# Mutating a helical minibinder against a bacterial putative pre-16S rRNA nuclease

Target nuclease: MRILGMDYGRRRLGFAVSDETALIARPLPTYRRSHAPATDLAHVARLTRSLDIHAVVIGLPLHMNGSKGEMAQEVEAFAARLKSEISVPIHFWDERLSSHEAERVLLEGDVKRKDRKLLRDGLAATLILQGYLDHQRQQATPCEPPPADD

Starting binder, 69 residues: DDDNEEVALIVEPFFKIQKKKLKKKLKRLLKLKGSGSRETRFKIRRVLKQLRKVERVHEEDLKEYKEKQ

A model of the two together, with the target as the first chain:
């Protein structure tokens, strides 16, 4: 059961995909948007089919106070159109939780300062997806604890 | 292509941090193990399973990247 992560941009769409057990995200190549929105939607739909995607997670760029700006409205409009092109659910993930982590990943990985901006943009979809996956695991904790020591 | 090379540069630092996060979570849970909580023992087993998965996926991605060289 694979999950697709997407980072919406006006010029590019960033992508990531989970493993088959939805535990860990990994990056996919970035897609350059066309002049035709229908072409962009078709690309995402094709990707969901080719990777056997079970759900799509899209980053939602909220203001720090939680309000929606123009970009968040664009993301929601794109998702609404995408929903008619795919047969799997679409979820939003609050990007405010991911931006600090992108910087931390690059610093911890000893990435050169000149490369950090480029790689941060490429990591965005992956961190959005990973944040979603981590959250879903916490919510999946059983209501009753497991049996005592076996 | 340049997009595939960009992805390859991201893989190593990303997985390094994911492993570090899980190891840090494991350390915290092991400190709580003395409480005897069933929830804590369950969470420890889940973190260990996640670490094995992360290591397996990381190794598979590295192998795939090298074969494309």
């Amino acid at each position: 059961m694979r999950i697709l992560g997407m980072d919406y941009g006006r010029r590019r769409l960033g992508f990531a995909v989970s493993d088959e057990t939805a535990l860990i995200a990994r990056p996919l190549p970035t897609y350059r948007r066309s002049h035709a929105p229908a072409t962009d939607l078709a690309h995402v739909a094709r990707l969901t089919r080719s990777l056997d995607i079970h759900a799509v997670v899209i980053g939602l760029p909220l203001h720090m106070n939680g309000s929606k700006g123009e970009m968040a409205q664009e993301v929601e409009a794109f998702a609404a159109r995408l929903k008619s092109e795919i047969s799997v659910p679409i979820h939003f993930w609050d990007e405010r939780l991911s931006s600090h982590e992108a910087e931390r990943v690059l610093l911890e990985g000893d990435v050169k300062r000149k490369d950090r901006k480029l790689l941060r943009d490429g990591l965005a979809a992956t961190l959005i997806l990973q944040g979603y996956l981590d959250h879903q695991r916490q919510q999946a904790t059983p209501c009753e604890p497991p049996p005592a020591d076996d | 292509d340049d997009d595939n090379e960009e992805v390859a540069l991201i893989v190593e630092p990303f997985f390094k941090i994911q492993k570090k996060k899980l190891k840090k979570k494991l350390k915290r849970l092991l400190k709580l193990k003395g409480s005897g909580s069933r929830e804590t023992r369950f969470k420890i087993r889940r973190v260990l399973k996640q670490l094995r998965k992360v290591e397996r996926v990381h190794e598979e991605d590295l192998k795939e990247y090298k074969e494309k060289q």

## The site

The target offers a strand and adjoining loops, including Leu23, Ile24 and Pro27, beside a helix bearing Leu119 and Leu123. Charged residues such as Asp19, Arg26 and Glu101 border this nonpolar surface, which the binder meets with two helices.

All structures and binding outcomes here are computed, without experimental confirmation. Each design is made from, and compared with, the baseline, meaning the best design so far.

## Design 1: V7M

With V7M, the binder is predicted to hold the target about as firmly. In helix 1, methionine covers the same target residues as valine (Pro27, Leu28 and Pro29), so its extra length finds no new partner.

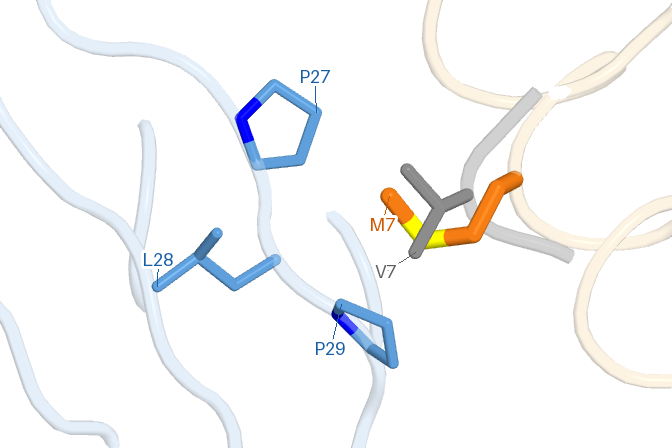
V7M beside target Pro27, Leu28 and Pro29, with the old side chain gray, the new one orange and target residues blue. These views use one predicted model apiece and draw its polar contacts as dashes; the description keeps to bonds found in a majority of the models.

## Design 2: K53L

The K53L variant shows no predicted gain or loss. This helix 2 position gives up salt bridges to target Asp19 and Glu20 and gains contact with target Ile24, changes that may offset each other.

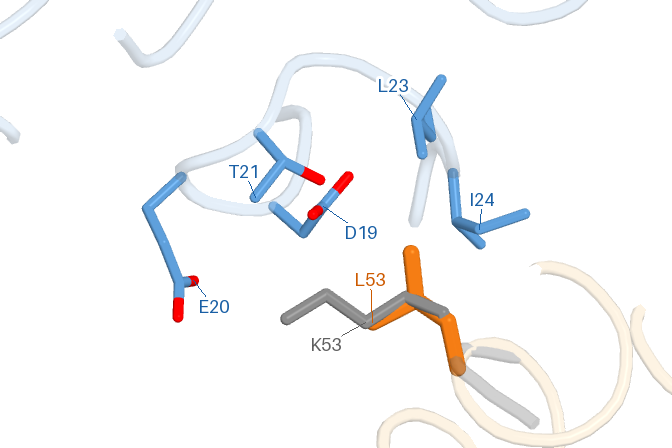
K53L with target Asp19, Glu20, Leu23 and Ile24.

## Design 3: V7M, K49H and E64Y

Together, these mutations are likely neutral for predicted binding. Binder Met7 keeps valine's partners. In helix 2, His49 only grazes target Leu23, while Tyr64 loses glutamate's marginal contact with target Arg26.

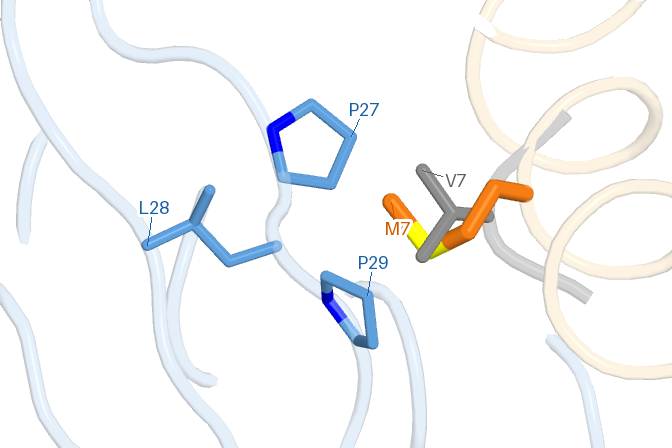
V7M against target Pro27, Leu28 and Pro29.

## Design 4: F42I

For F42I, predicted binding moves neither up nor down. Binder Phe42, in helix 2, rests on Pro146 in the target's tail, whereas isoleucine finds no lasting partner. That contact seems dispensable.

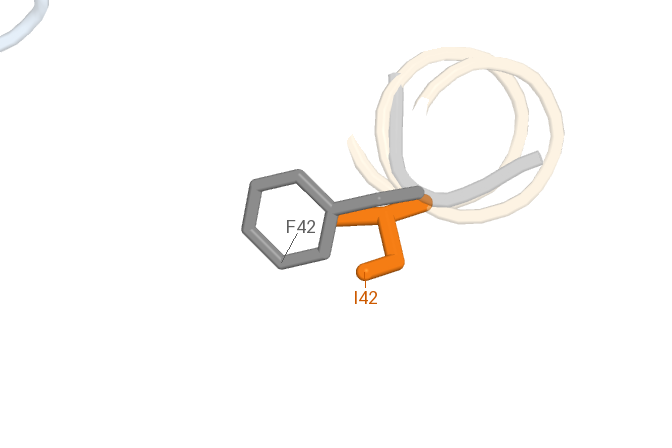
F42I, with the old binder overlaid on the new pose and no target residue near enough to draw.

## Design 5: F42M

Swapping in F42M is expected to leave an equally good binder. Flexible methionine also loses target Pro146, again suggesting that the ring's contact contributes little.

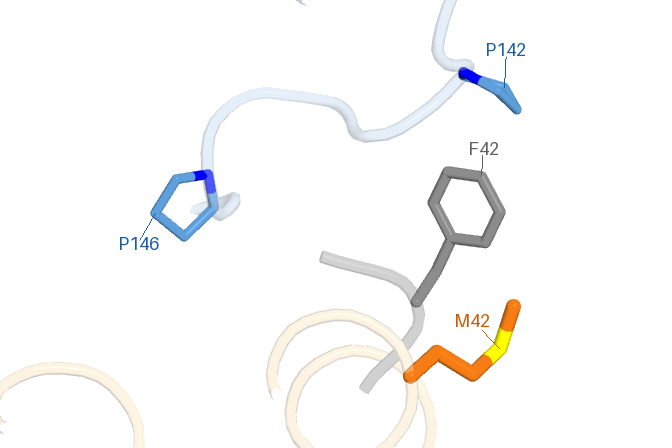
F42M with target Pro142 and Pro146.

## Design 6: K16R, K21R and R38F

With these mutations, the modelled grip is about as firm as before. Binder Phe38 gains contacts that arginine lacked, with target Pro142, Glu144 and Pro145. In helix 1, however, position 16 loses its hydrogen bond to the target's Glu108 backbone, and position 21 its salt bridge to target Glu101. Gains and losses may cancel.

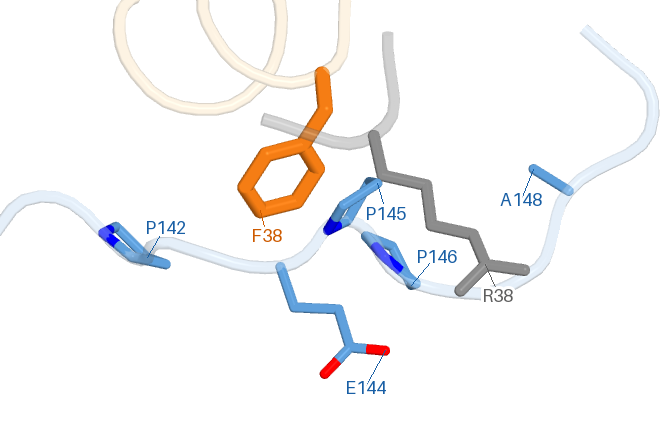
R38F beside target Pro142, Glu144 and Pro145.

## Design 7: R41D

The R41D variant is predicted to match the baseline. Reversing this helix 2 charge removes a salt bridge to target Asp149. Ion pairs near a chain's end often add little, which may apply here.

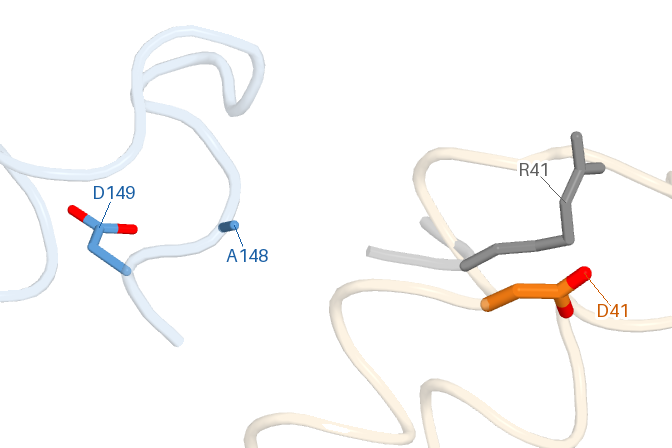
R41D with target Ala148 and Asp149.

## Design 8: R38A

Relative to the baseline, R38A is predicted to be neutral. Neither arginine nor alanine at this helix 2 position engages the target steadily, so there is little to lose.

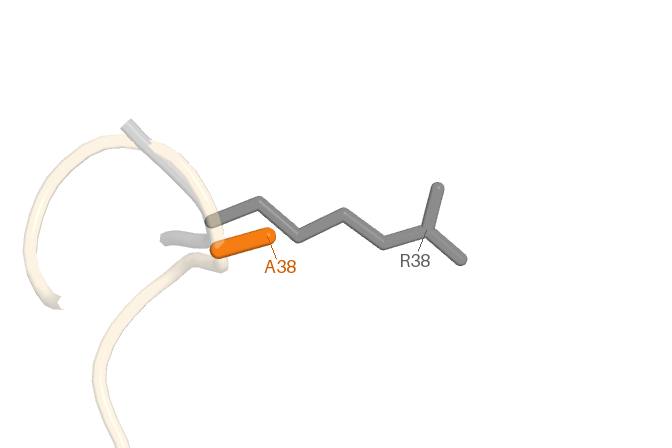
R38A, with the old binder superimposed on the new pose and no target residue within drawing range.

## Design 9: D3M

D3M leaves computed binding level. At the start of helix 1, methionine keeps aspartate's contact with target Pro29 and adds Thr30, without evident benefit. The starting binder is still the baseline.

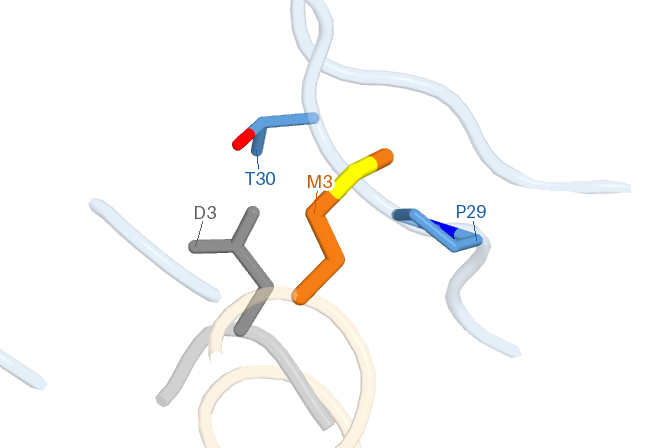
D3M beside target Pro29 and Thr30.

## Design 10: V7M, K49H and V57I

Swapping in these three gives a stronger predicted binder, which becomes the baseline. Binder Met7 retains valine's contacts, and His49 meets target Pro146 where lysine had no steady partner. In helix 2, Ile57 keeps target Ile24 and, one carbon larger than valine, also reaches Arg26.

V7M and K49H appeared in the neutral design 3, making V57I a plausible contributor, but no variant isolates it.

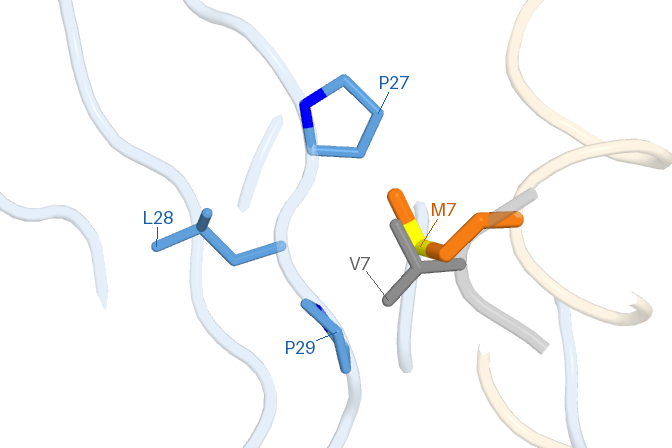
V7M alongside target Pro27, Leu28 and Pro29.

## Design 11: E6R

With E6R, the binder is predicted to hold the target less firmly, so Glu6 stays. This helix 1 glutamate lies against target Leu118 and Leu119. Arginine loses both contacts and sits near target Arg12, where like charges probably repel.

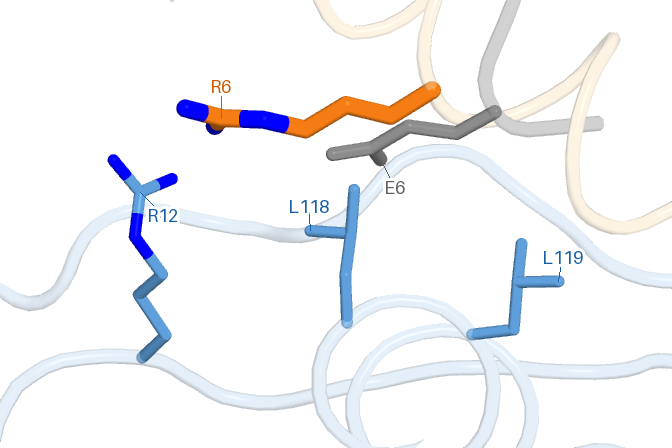
E6R with target Arg12, Leu118 and Leu119.

## Design 12: K53L

The K53L variant is now predicted to bind better and becomes the baseline. Lysine's salt bridges to target Asp19 and Glu20 disappear, as does its hydrogen bond to Thr21. Leucine fits against target Asp19, Leu23 and Ile24, and binder Gln50 also gains Ile24.

Nonpolar packing plausibly suits this loop. Yet the same mutation was neutral in design 2, so its value appears to depend on the surrounding sequence, perhaps on binder Ile57 one turn away.

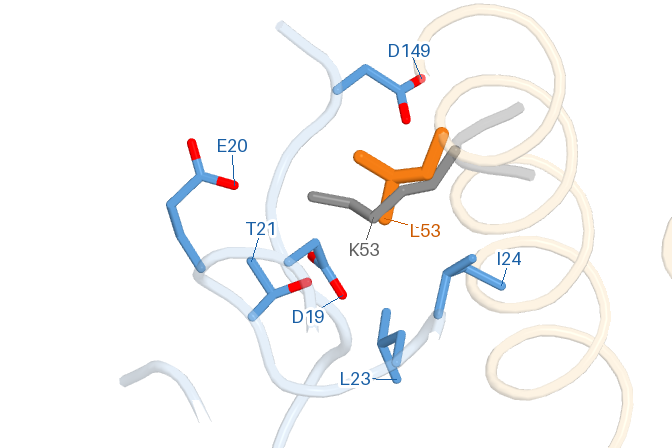
K53L near target Asp19, Glu20, Thr21, Leu23 and Ile24.

## Design 13: L9M, F15L and R46Q

This combination is predicted to be highly detrimental and is dropped. Binder Phe15 covers target Arg26 and Pro27, whereas leucine merely brushes Ile24. Binder position 46 loses target Pro146, though it escapes a like charge at Arg137, and binder Met9 gains target Val111. Losing the aromatic ring is a reasonable suspect, but the three effects cannot be separated.

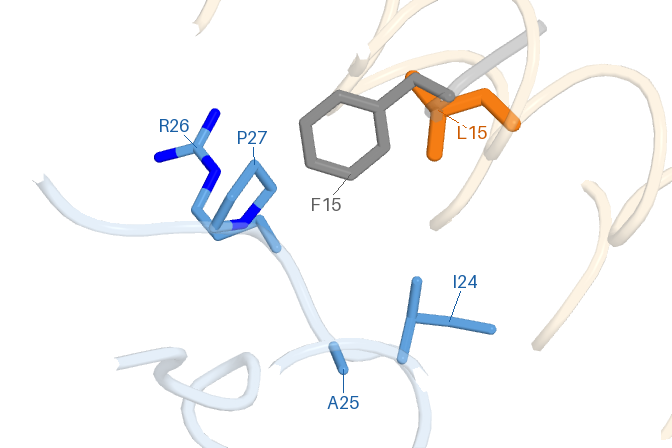
F15L with target Ile24, Ala25, Arg26 and Pro27.

## Design 14: P13I

P13I moves predicted binding upward and joins the baseline. Proline hardly reaches target Val105, while isoleucine settles against target Leu119. Nearby, binder Val11 gains target Pro27 and binder Phe14 gains target Ala25. Better nonpolar packing may explain the gain, as may a more regular helix 1, since proline cannot donate a backbone hydrogen bond.

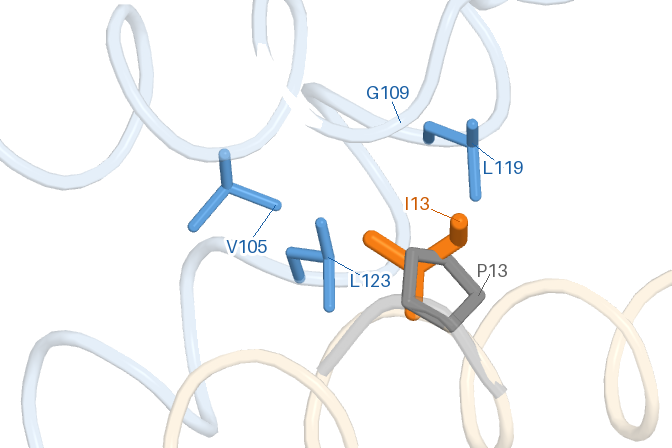
P13I among target Val105, Gly109, Leu119 and Leu123.

## Design 15: E6P, V11A and K20I

Swapping in these mutations leaves a far weaker predicted binder, and none is kept. Binder position 6 loosens its contact with target Leu118, position 20 loses a faint one with target Glu108, and Ala11 still meets target Pro27. These modest changes do not readily explain so large a drop. Proline may disturb helix 1, but it is not tested alone.

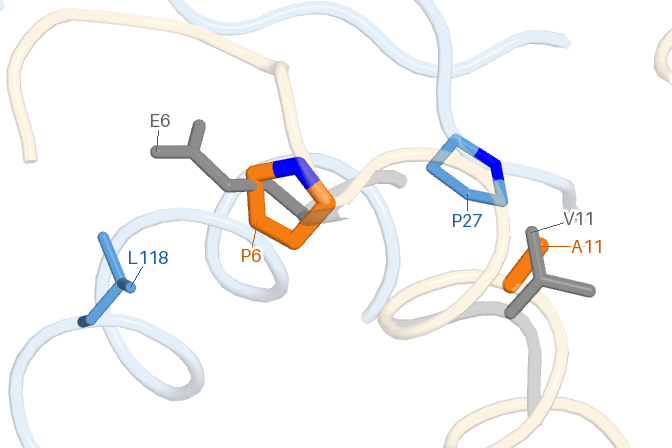
V11A and E6P with target Pro27 and Leu118.

## Design 16: K21A

With K21A, the predicted hold weakens, so the baseline stands. Binder Lys21 forms salt bridges with target Glu101 and Asp134, and alanine reaches neither. Binder Val11 and Phe14 also lose contacts, suggesting that the lysine helps seat helix 1.

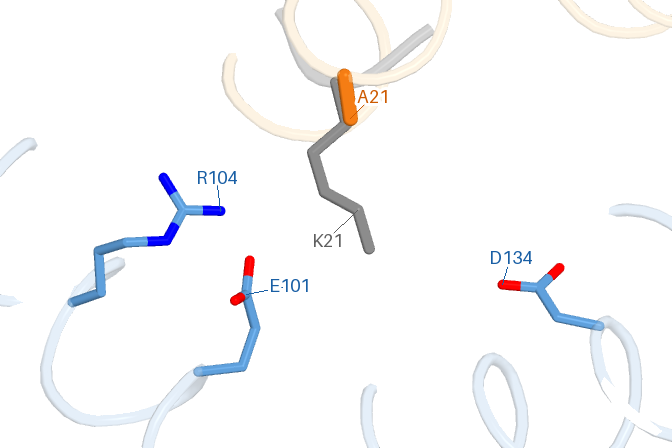
K21A with target Glu101, Arg104 and Asp134.

## The resulting binder

Design 14 is the best overall. It carries V7M, P13I, K49H, K53L and V57I, has a confidently modelled interface, and is predicted to bind far better than the start.

Final sequence: DDDNEEMALIVEIFFKIQKKKLKKKLKRLLKLKGSGSRETRFKIRRVLHQLRLVERIHEEDLKEYKEKQ

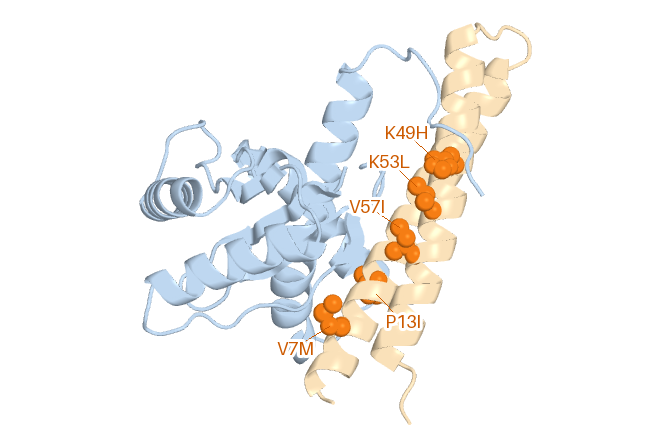
The final complex, with the target pale blue, the binder pale orange and side chains that differ from the start as orange spheres.

## What this target wants

The predictions favor a nonpolar face on helix 1. Binder Met7, Ile10, Val11 and Phe15 surround target Pro27, while Ile13 and Phe14 meet the target helix bearing Leu119 and Leu123. On helix 2, they favor aliphatic side chains at positions 53, 54 and 57 together, around target Ile24.

At the edges, the models favor Lys21 facing the target's Glu101 and Asp134, and the final design places acidic residues 60 and 61 beside target Arg26. Changing contacts with the target's tail from positions 38, 41 and 42 brings no predicted benefit.

The predictions argue against arginine at binder position 6 and against trimming Lys21 to alanine. Proline in helix 1 and loss of the Phe15 ring also look best avoided, although the evidence at positions 15 and 6 for these two cautions comes only from combined mutations.